User: What surface does the binder cover on this target, a helix-turn-helix domain-containing protein from Bacillaceae?
Target sequence: MTKFVFANVDELREFMDKEVITTSEAIEIIGCSRQNLKQLVDHKTLNPIKSTNRDRLFLRKDIEGYKKKR
Starting binder, a 93-residue minibinder: SSLMDAVFDELRKAKTVDEAVEAYKEVAEKVGSSLSKRQIALLAVYSVYLMGKIPGEDADEEIDILIHIMAAKNGGDFTAEELKSDLERLKAQ

This is the structural model for those sequences.
């Protein structure tokens, strides 16, 4: 069971940086193109936790899990 | 409930980010076993809201991301929309 304990704002930001990755980080981890990642999202093979006008955000564990199983 | 009201009132007393963090830790340790997953998540996101509010920072984006993380990690016990609604009610108090 994950506990959310932060000693300061910097720890909160570190937690978010570890748990959440951007499109650019995802393509680097997987070793694919931006177009390939877009196709994985469009086909629901990968599901971002949040999509903004500027970017898509993913759980790191989802991206790492995809990399391992492919 | 009166327990959750008392918890959030205590958190609101914090004057610094460090005080808010310590209040959150103390509450989580002392009563966390009595709280649902949704209540634990709400405690965490409200604490983050207070940590941003004290120095006057706009943490709305960080809070929204945290809400989505918690909903995704809790396997359908609550949705991001439900947690966000809970937070908005607390902010209005």
């Amino acid at each position: 069971m994950t506990k959310f304990v932060f000693a300061n704002v910097d720890e909160l930001r570190e937690f978010m940086d570890k748990e959440v990755i951007t499109t650019s980080e995802a393509i680097e981890i997987i070793g694919c193109s931006r177009q390939n990642l877009k196709q994985l999202v469009d086909h629901k093979t990968l599901n971002p936790i949040k999509s903004t006008n500027r970017d898509r955000l993913f759980l790191r564990k989802d991206i790492e899990g995809y990399k391992k199983k492919r | 409930s009166s327990l959750m009201d008392a918890v959030f009132d205590e958190l609101r007393k914090a004057k610094t980010v460090d005080e808010a963090v310590e209040a959150y830790k103390e509450v989580a340790e002392k009563v966390g076993s009595s709280l649902s997953k949704r209540q634990i998540a709400l405690l965490a996101v409200y604490s983050v809201y207070l940590m941003g509010k004290i120095p006057g920072e706009d943490a709305d984006e960080e809070i929204d991301i945290l809400i989505h993380i918690m909903a995704a990690k809790n396997g359908g016990d609550f949705t991001a929309e439900e947690l966000k609604s809970d937070l908005e009610r607390l902010k209005a108090q």

Model: It covers a largely nonpolar patch. The binder's second helix lies against Phe4, Val5 and Ala7 in the target's N-terminal loop. Its fourth helix also reaches Phe4, along with the target's helical Met16 and strand residues Val20, Ile49, Lys50 and Leu57. All structures and outcomes here are computed predictions, with no experimental check.

User: Taking the starting binder as the current lead, what does leucine in place of Met70 do?

Model: It is expected to make little difference. Both side chains pack against the target's Phe4, so one nonpolar residue seems able to stand in for the other. The binder's Tyr24 loses its hydrogen bond to the Phe4 backbone, and Met70 stays.

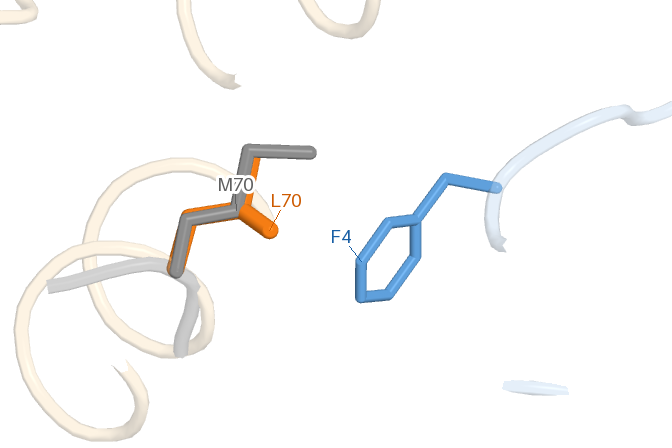
Leucine (orange) in place of Met70 (gray), with the target's Phe4 (blue). Dashes in these pictures mark polar contacts in a single prediction; the discussion ignores those that don't recur across predictions.

User: And asparagine in place of Asp64?

Model: That is predicted to impair binding. Asp64, on the fourth helix, forms a salt bridge with the target's Lys50. Asparagine has a similar shape but no charge, which may explain the loss, though the variant cannot be placed reliably on the target.

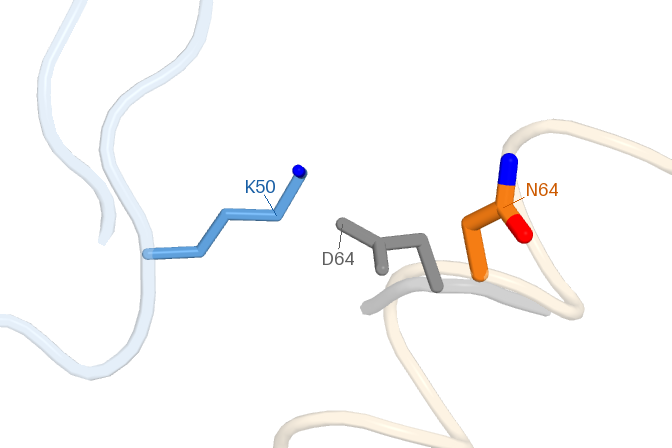
Asparagine in place of Asp64, with the target's Lys50.

User: What about methionine in place of Lys37, on the third helix?

Model: Predicted binding is about the same. Lys37 only grazes the target's Met1, and methionine finds no lasting contact, so there seems little interaction to lose. Lysine is kept.

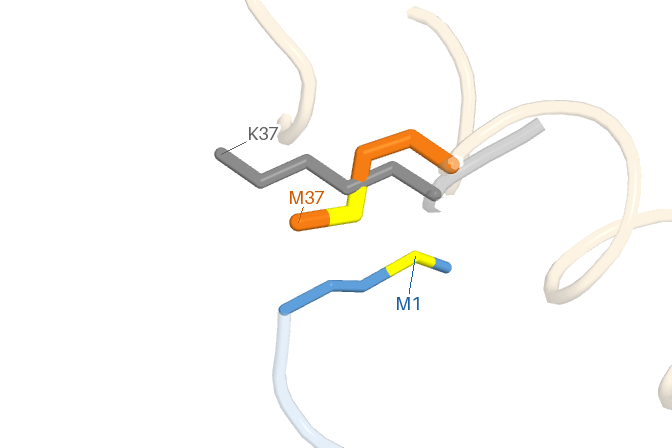
Methionine in place of Lys37, with the target's Met1.

User: Suppose a variant has lysine in place of Val48, glutamate in place of Ile65 and tyrosine in place of His68.

Model: It is expected to be a much weaker binder, and its position on the target is uncertain. In the current lead, Val48 brushes the target's Leu12, Ile65 rests on Leu57 and His68 on Ile49. Putting charges beside leucines is plausibly costly, but no single replacement can be blamed.

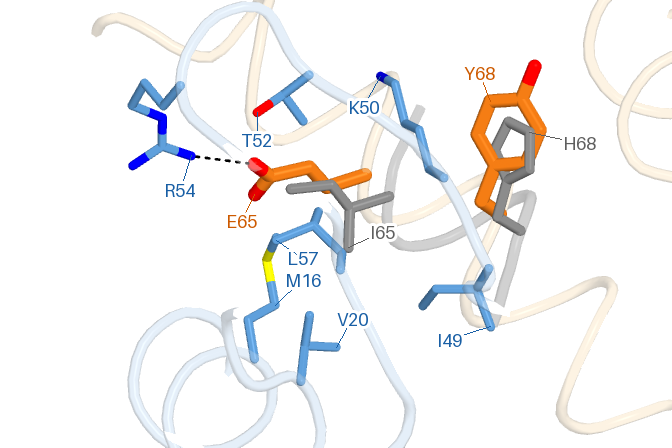
Glutamate in place of Ile65 and tyrosine in place of His68, with target residues including Ile49, Lys50 and Leu57.

User: How does alanine in place of Leu66 fare?

Model: It is expected to hurt badly. Leu66 packs from the fourth helix against the target's Met16. Alanine suits a helix but is probably too short to fill that space, and no trustworthy binding arrangement emerges.

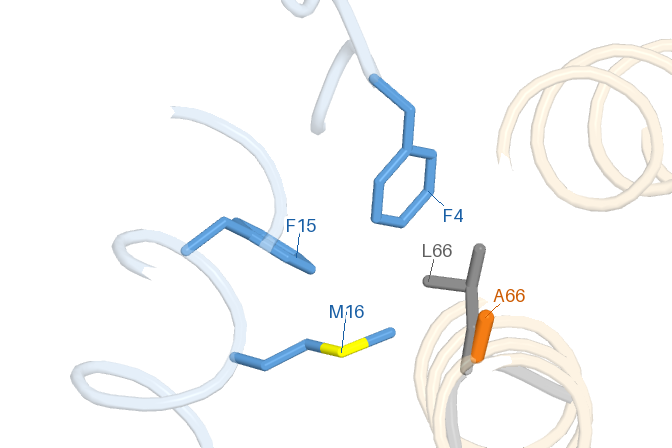
Alanine in place of Leu66, laid onto the earlier design's pose, with the target's Phe4, Phe15 and Met16.

User: What happens with tyrosine in place of Ile65?

Model: This variant is expected to be a weaker binder. Ile65 makes a compact nonpolar contact with the target's Leu57. A large ring with a hydroxyl may fit poorly there, although the modelled complex is too uncertain to show how.

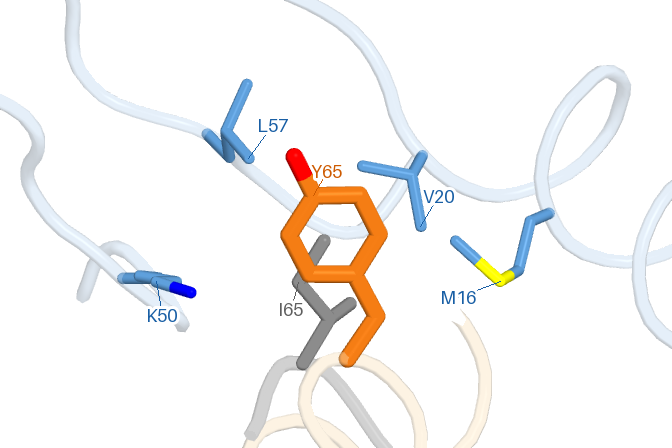
Tyrosine in place of Ile65, with the target's Met16, Val20, Lys50 and Leu57.

User: Take glycine in place of Leu66, histidine in place of Ile69 and glycine in place of Ala72 together.

Model: The combination is predicted to impair binding severely, leaving no dependable placement. Leu66 normally meets the target's Met16 and Ile69 its Val20, while Ala72 just reaches Ile49 and Leu59. The replacements strip away nonpolar surface, and glycines may loosen the fourth helix, but their effects cannot be separated.

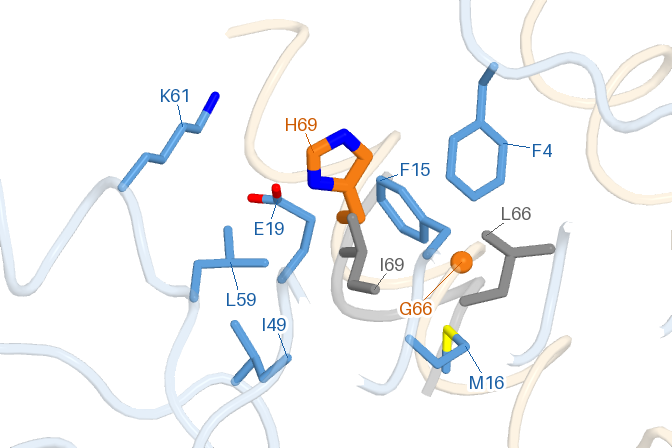
Histidine in place of Ile69 and glycine in place of Leu66, with target residues including Met16, Ile49 and Leu59.

User: How about leucine in place of Val21, alanine in place of Tyr24 and isoleucine in place of Glu62?

Model: Together they are expected neither to help nor to hurt. Leu21 still meets the target's Ala7. Ala24 keeps Val5 but gives up tyrosine's packing and hydrogen bond with Phe4, and position 62 trades Met16 for Leu12. The binder shifts, bringing its Ile40, Leu43 and Val48 onto the target's Phe4, Val5 and Phe6, while its Lys25 leaves Val5. Gains and losses appear to cancel, and the current lead stands.

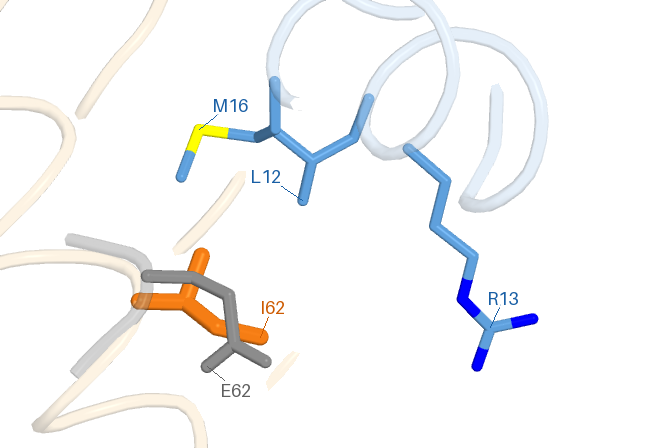
Isoleucine in place of Glu62, with the target's Leu12, Arg13 and Met16.

User: What does histidine in place of Lys25 do?

Model: No real change in binding is predicted. Lys25, on the second helix, leans on the target's Val5, whereas histidine has no consistent partner. The binder's Val48 picks up the target's Phe6, perhaps compensating. The replacement is not carried forward.

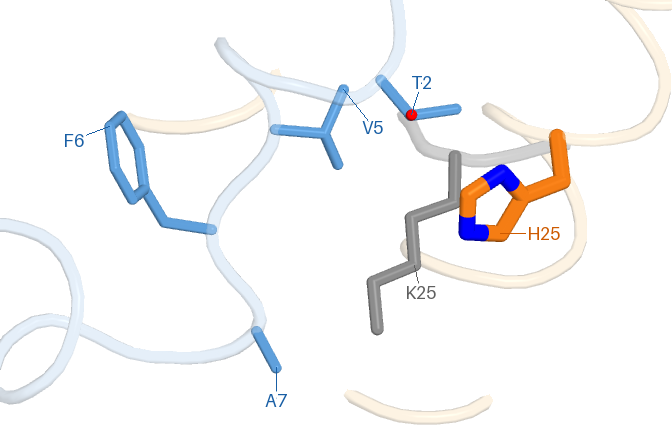
Histidine in place of Lys25, with the target's Thr2, Val5, Phe6 and Ala7.

User: And asparagine in place of Lys37?

Model: It is expected to hurt, and the binding arrangement becomes doubtful. Lysine's faint contact with the target's Met1 doesn't explain this, since methionine loses it harmlessly. Asparagine favors helices less than either, so the cause might lie within the binder.

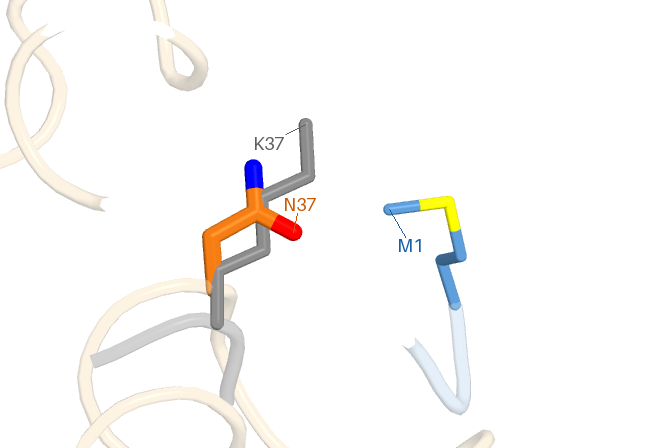
Asparagine in place of Lys37, with the target's Met1.

User: What about leucine in place of Ile69?

Model: That variant is expected to be a weaker binder. Ile69 packs against the target's Val20. Leucine is equally large and nonpolar but branches farther from the backbone, so shape may matter here, though the variant's placement is too unsure to confirm it.

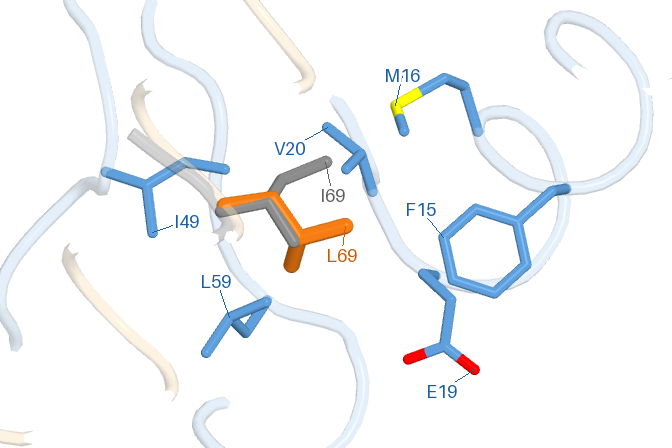
Leucine in place of Ile69, with target residues including Met16, Val20, Ile49 and Leu59.

User: How does histidine in place of Val21 fare?

Model: It is predicted to improve binding greatly, and this variant becomes the current lead. Histidine packs on the target's Ala7 as valine does, so the visible differences lie elsewhere. The binder's Val17 now meets the target's Asn8, and its Val48 and Met51 meet Phe6. Packing of Tyr24 on Phe4, Lys25 on Val5 and His68 on Ile49 is lost. The ring may seat the target's loop better against the second and third helices.

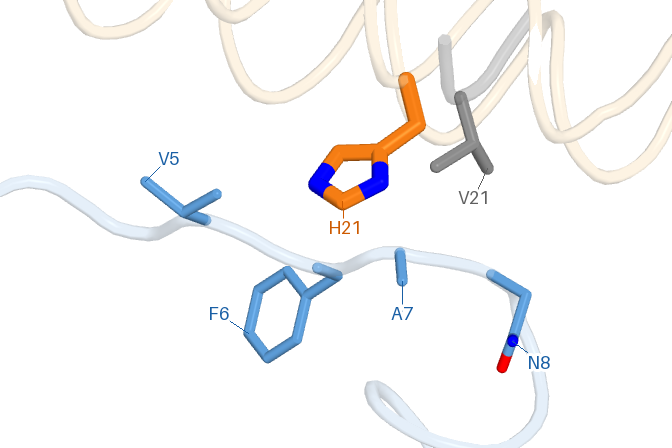
Histidine in place of Val21, with the target's Val5, Phe6, Ala7 and Asn8.

User: With His21 present, what does alanine in place of Leu66 do?

Model: Again it is expected to hurt greatly, with no reliable fit to the target. In the current lead, Leu66 sits among the target's Phe4, Phe6, Leu12 and Met16. A methyl group would probably leave a cavity in that nonpolar cluster.

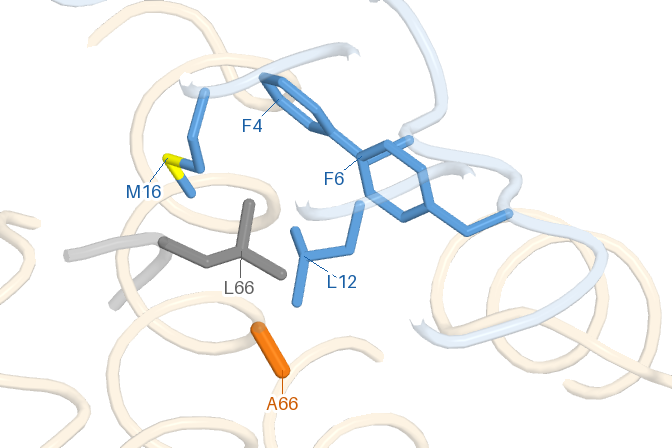
Alanine in place of Leu66, laid onto the earlier design's pose, with the target's Phe4, Phe6, Leu12 and Met16.

User: Consider alanine in place of Val17, alanine in place of Lys37 and threonine in place of Ile69.

Model: This variant is expected to be a far weaker binder. Ala17 lets go of the target's Asn8, while Ala37 still skims Met1. Thr69 keeps Phe4 and Leu59 but loses isoleucine's contacts with Met16 and Ile49. The binder's Met51 also leaves the target's Phe6 and Asn8, although His21 gains a hydrogen bond to the Phe6 backbone. Thinner packing is a likely cause, but no replacement is isolated.

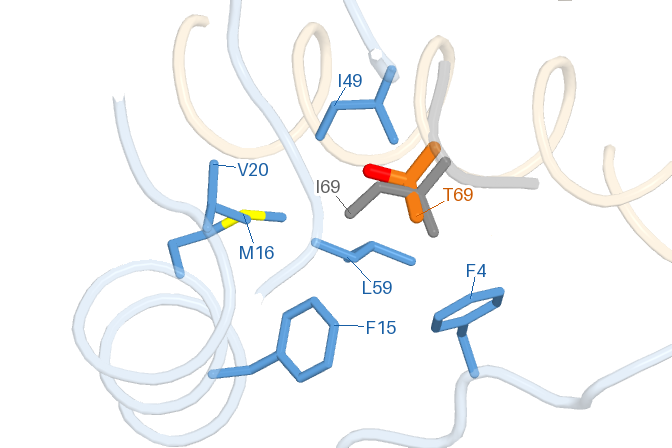
Threonine in place of Ile69, with target residues including Phe4, Met16, Ile49 and Leu59.

User: What happens with tyrosine in place of Ala72?

Model: It is expected to help, and the variant becomes the current lead. Alanine hardly reaches the target's Ile49. Tyrosine packs against Asn47, Ile49 and Leu59 and hydrogen-bonds to the target's Asp62. A nonpolar ring with a polar tip seems well matched to this mixed surface.

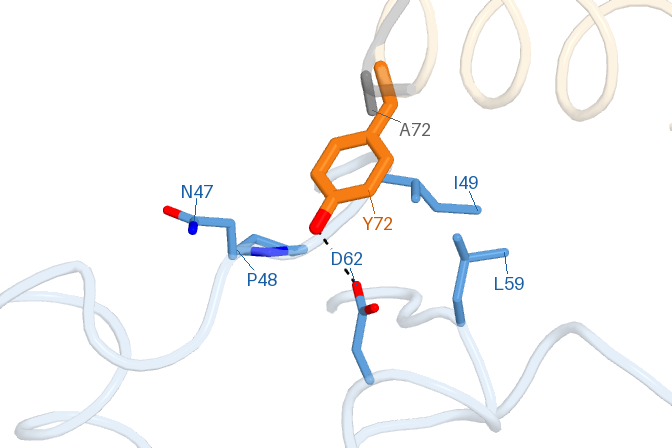
Tyrosine in place of Ala72, with the target's Asn47, Pro48, Ile49, Leu59 and Asp62.

User: And histidine in place of Val17, histidine in place of Met51 and valine in place of Leu66?

Model: They are predicted to impair binding sharply, and the complex cannot be modelled with confidence. In the current lead, Val17 touches the target's Asn8, Met51 lies along Phe6, Ala7 and Asn8, and Leu66 fills the cluster around Leu12. Valine may be too short, as alanine seems to be, but either histidine could also contribute.

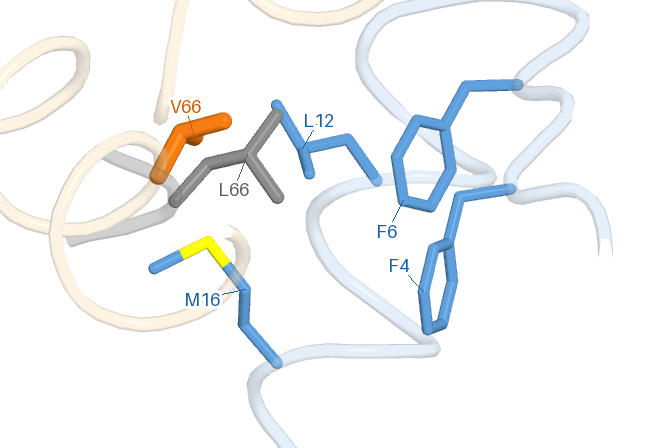
Valine in place of Leu66, with the target's Phe4, Phe6, Leu12 and Met16.

User: What about histidine in place of Tyr24, alanine in place of Pro55 and isoleucine in place of Lys73?

Model: This variant is expected to be a stronger binder, and it takes over as the current lead. His24 keeps the target's Val5, Ile73 keeps Phe4, and neither residue at 55 holds a contact. Elsewhere, the binder's His21 gains the target's Phe6, its Glu62 gains Met16, and its Val48 moves from Phe6 to Leu12. Its Ile65 loses Val20, and its Asp58 loses a backbone hydrogen bond to Arg13. Isoleucine may suit a phenyl ring better than lysine does, and alanine may steady the third helix, but the credit belongs to the set.

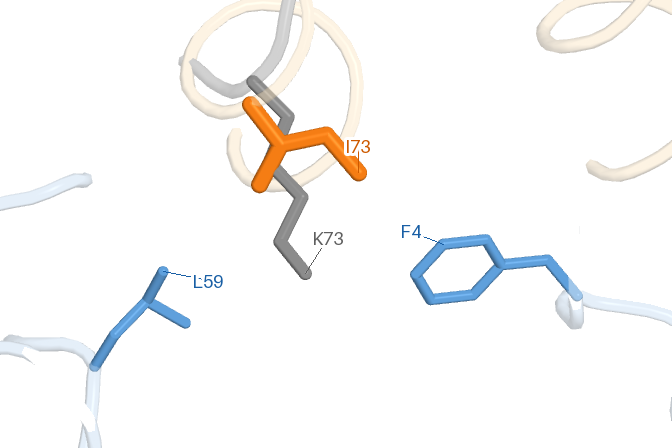
Isoleucine in place of Lys73, with the target's Phe4 and Leu59.

User: How does isoleucine in place of Lys25 fare?

Model: Predicted binding is essentially unchanged. Either side chain only glances off the target's Val5, suggesting a peripheral position. The binder's Leu66 and Ile69 gain packing on the target's Phe4 without evident benefit, so Lys25 stays.

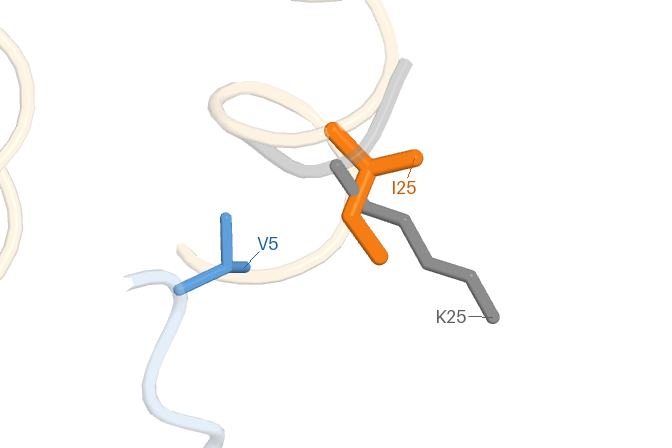
Isoleucine in place of Lys25, with the target's Val5.

User: Which design comes out best overall?

Model: The current lead, carrying His21, His24, Ala55, Tyr72 and Ile73. It is expected to be a much stronger binder than the start, and its interface is modelled with confidence.
Final sequence: SSLMDAVFDELRKAKTVDEAHEAHKEVAEKVGSSLSKRQIALLAVYSVYLMGKIAGEDADEEIDILIHIMAYINGGDFTAEELKSDLERLKAQ

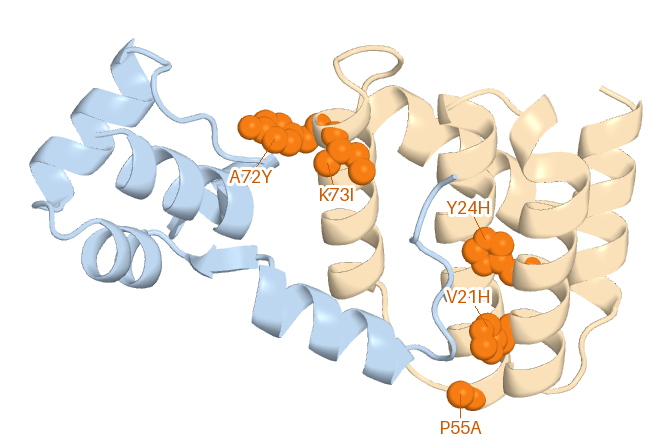
The whole final complex, with the target pale blue, the binder pale orange and side chains that differ from the start as orange spheres.

User: So what does this target want from a binder?

Model: The predictions favor a well-filled nonpolar center along the binder's fourth helix: leucine at 66 against the target's Phe6 and Leu12, isoleucine at 65 against Met16 and Leu57, and isoleucine at 69 against Ile49. Nonpolar side chains at 70 and 73 cover the target's Phe4.

Around that center, they favor histidine at binder position 21, which joins Val17 and Met51 in holding the target's loop from Phe6 to Asn8. They also favor tyrosine at 72, reaching the target's Asp62, and a negative charge at 64 facing Lys50. The binder's Glu57 and Glu62 pair with the target's Arg13, though neither is tested alone.

They argue against shrinking Leu66, reshaping Ile65 or Ile69, neutralizing Asp64 and putting asparagine at 37. The replacements at 25 bring no predicted gain.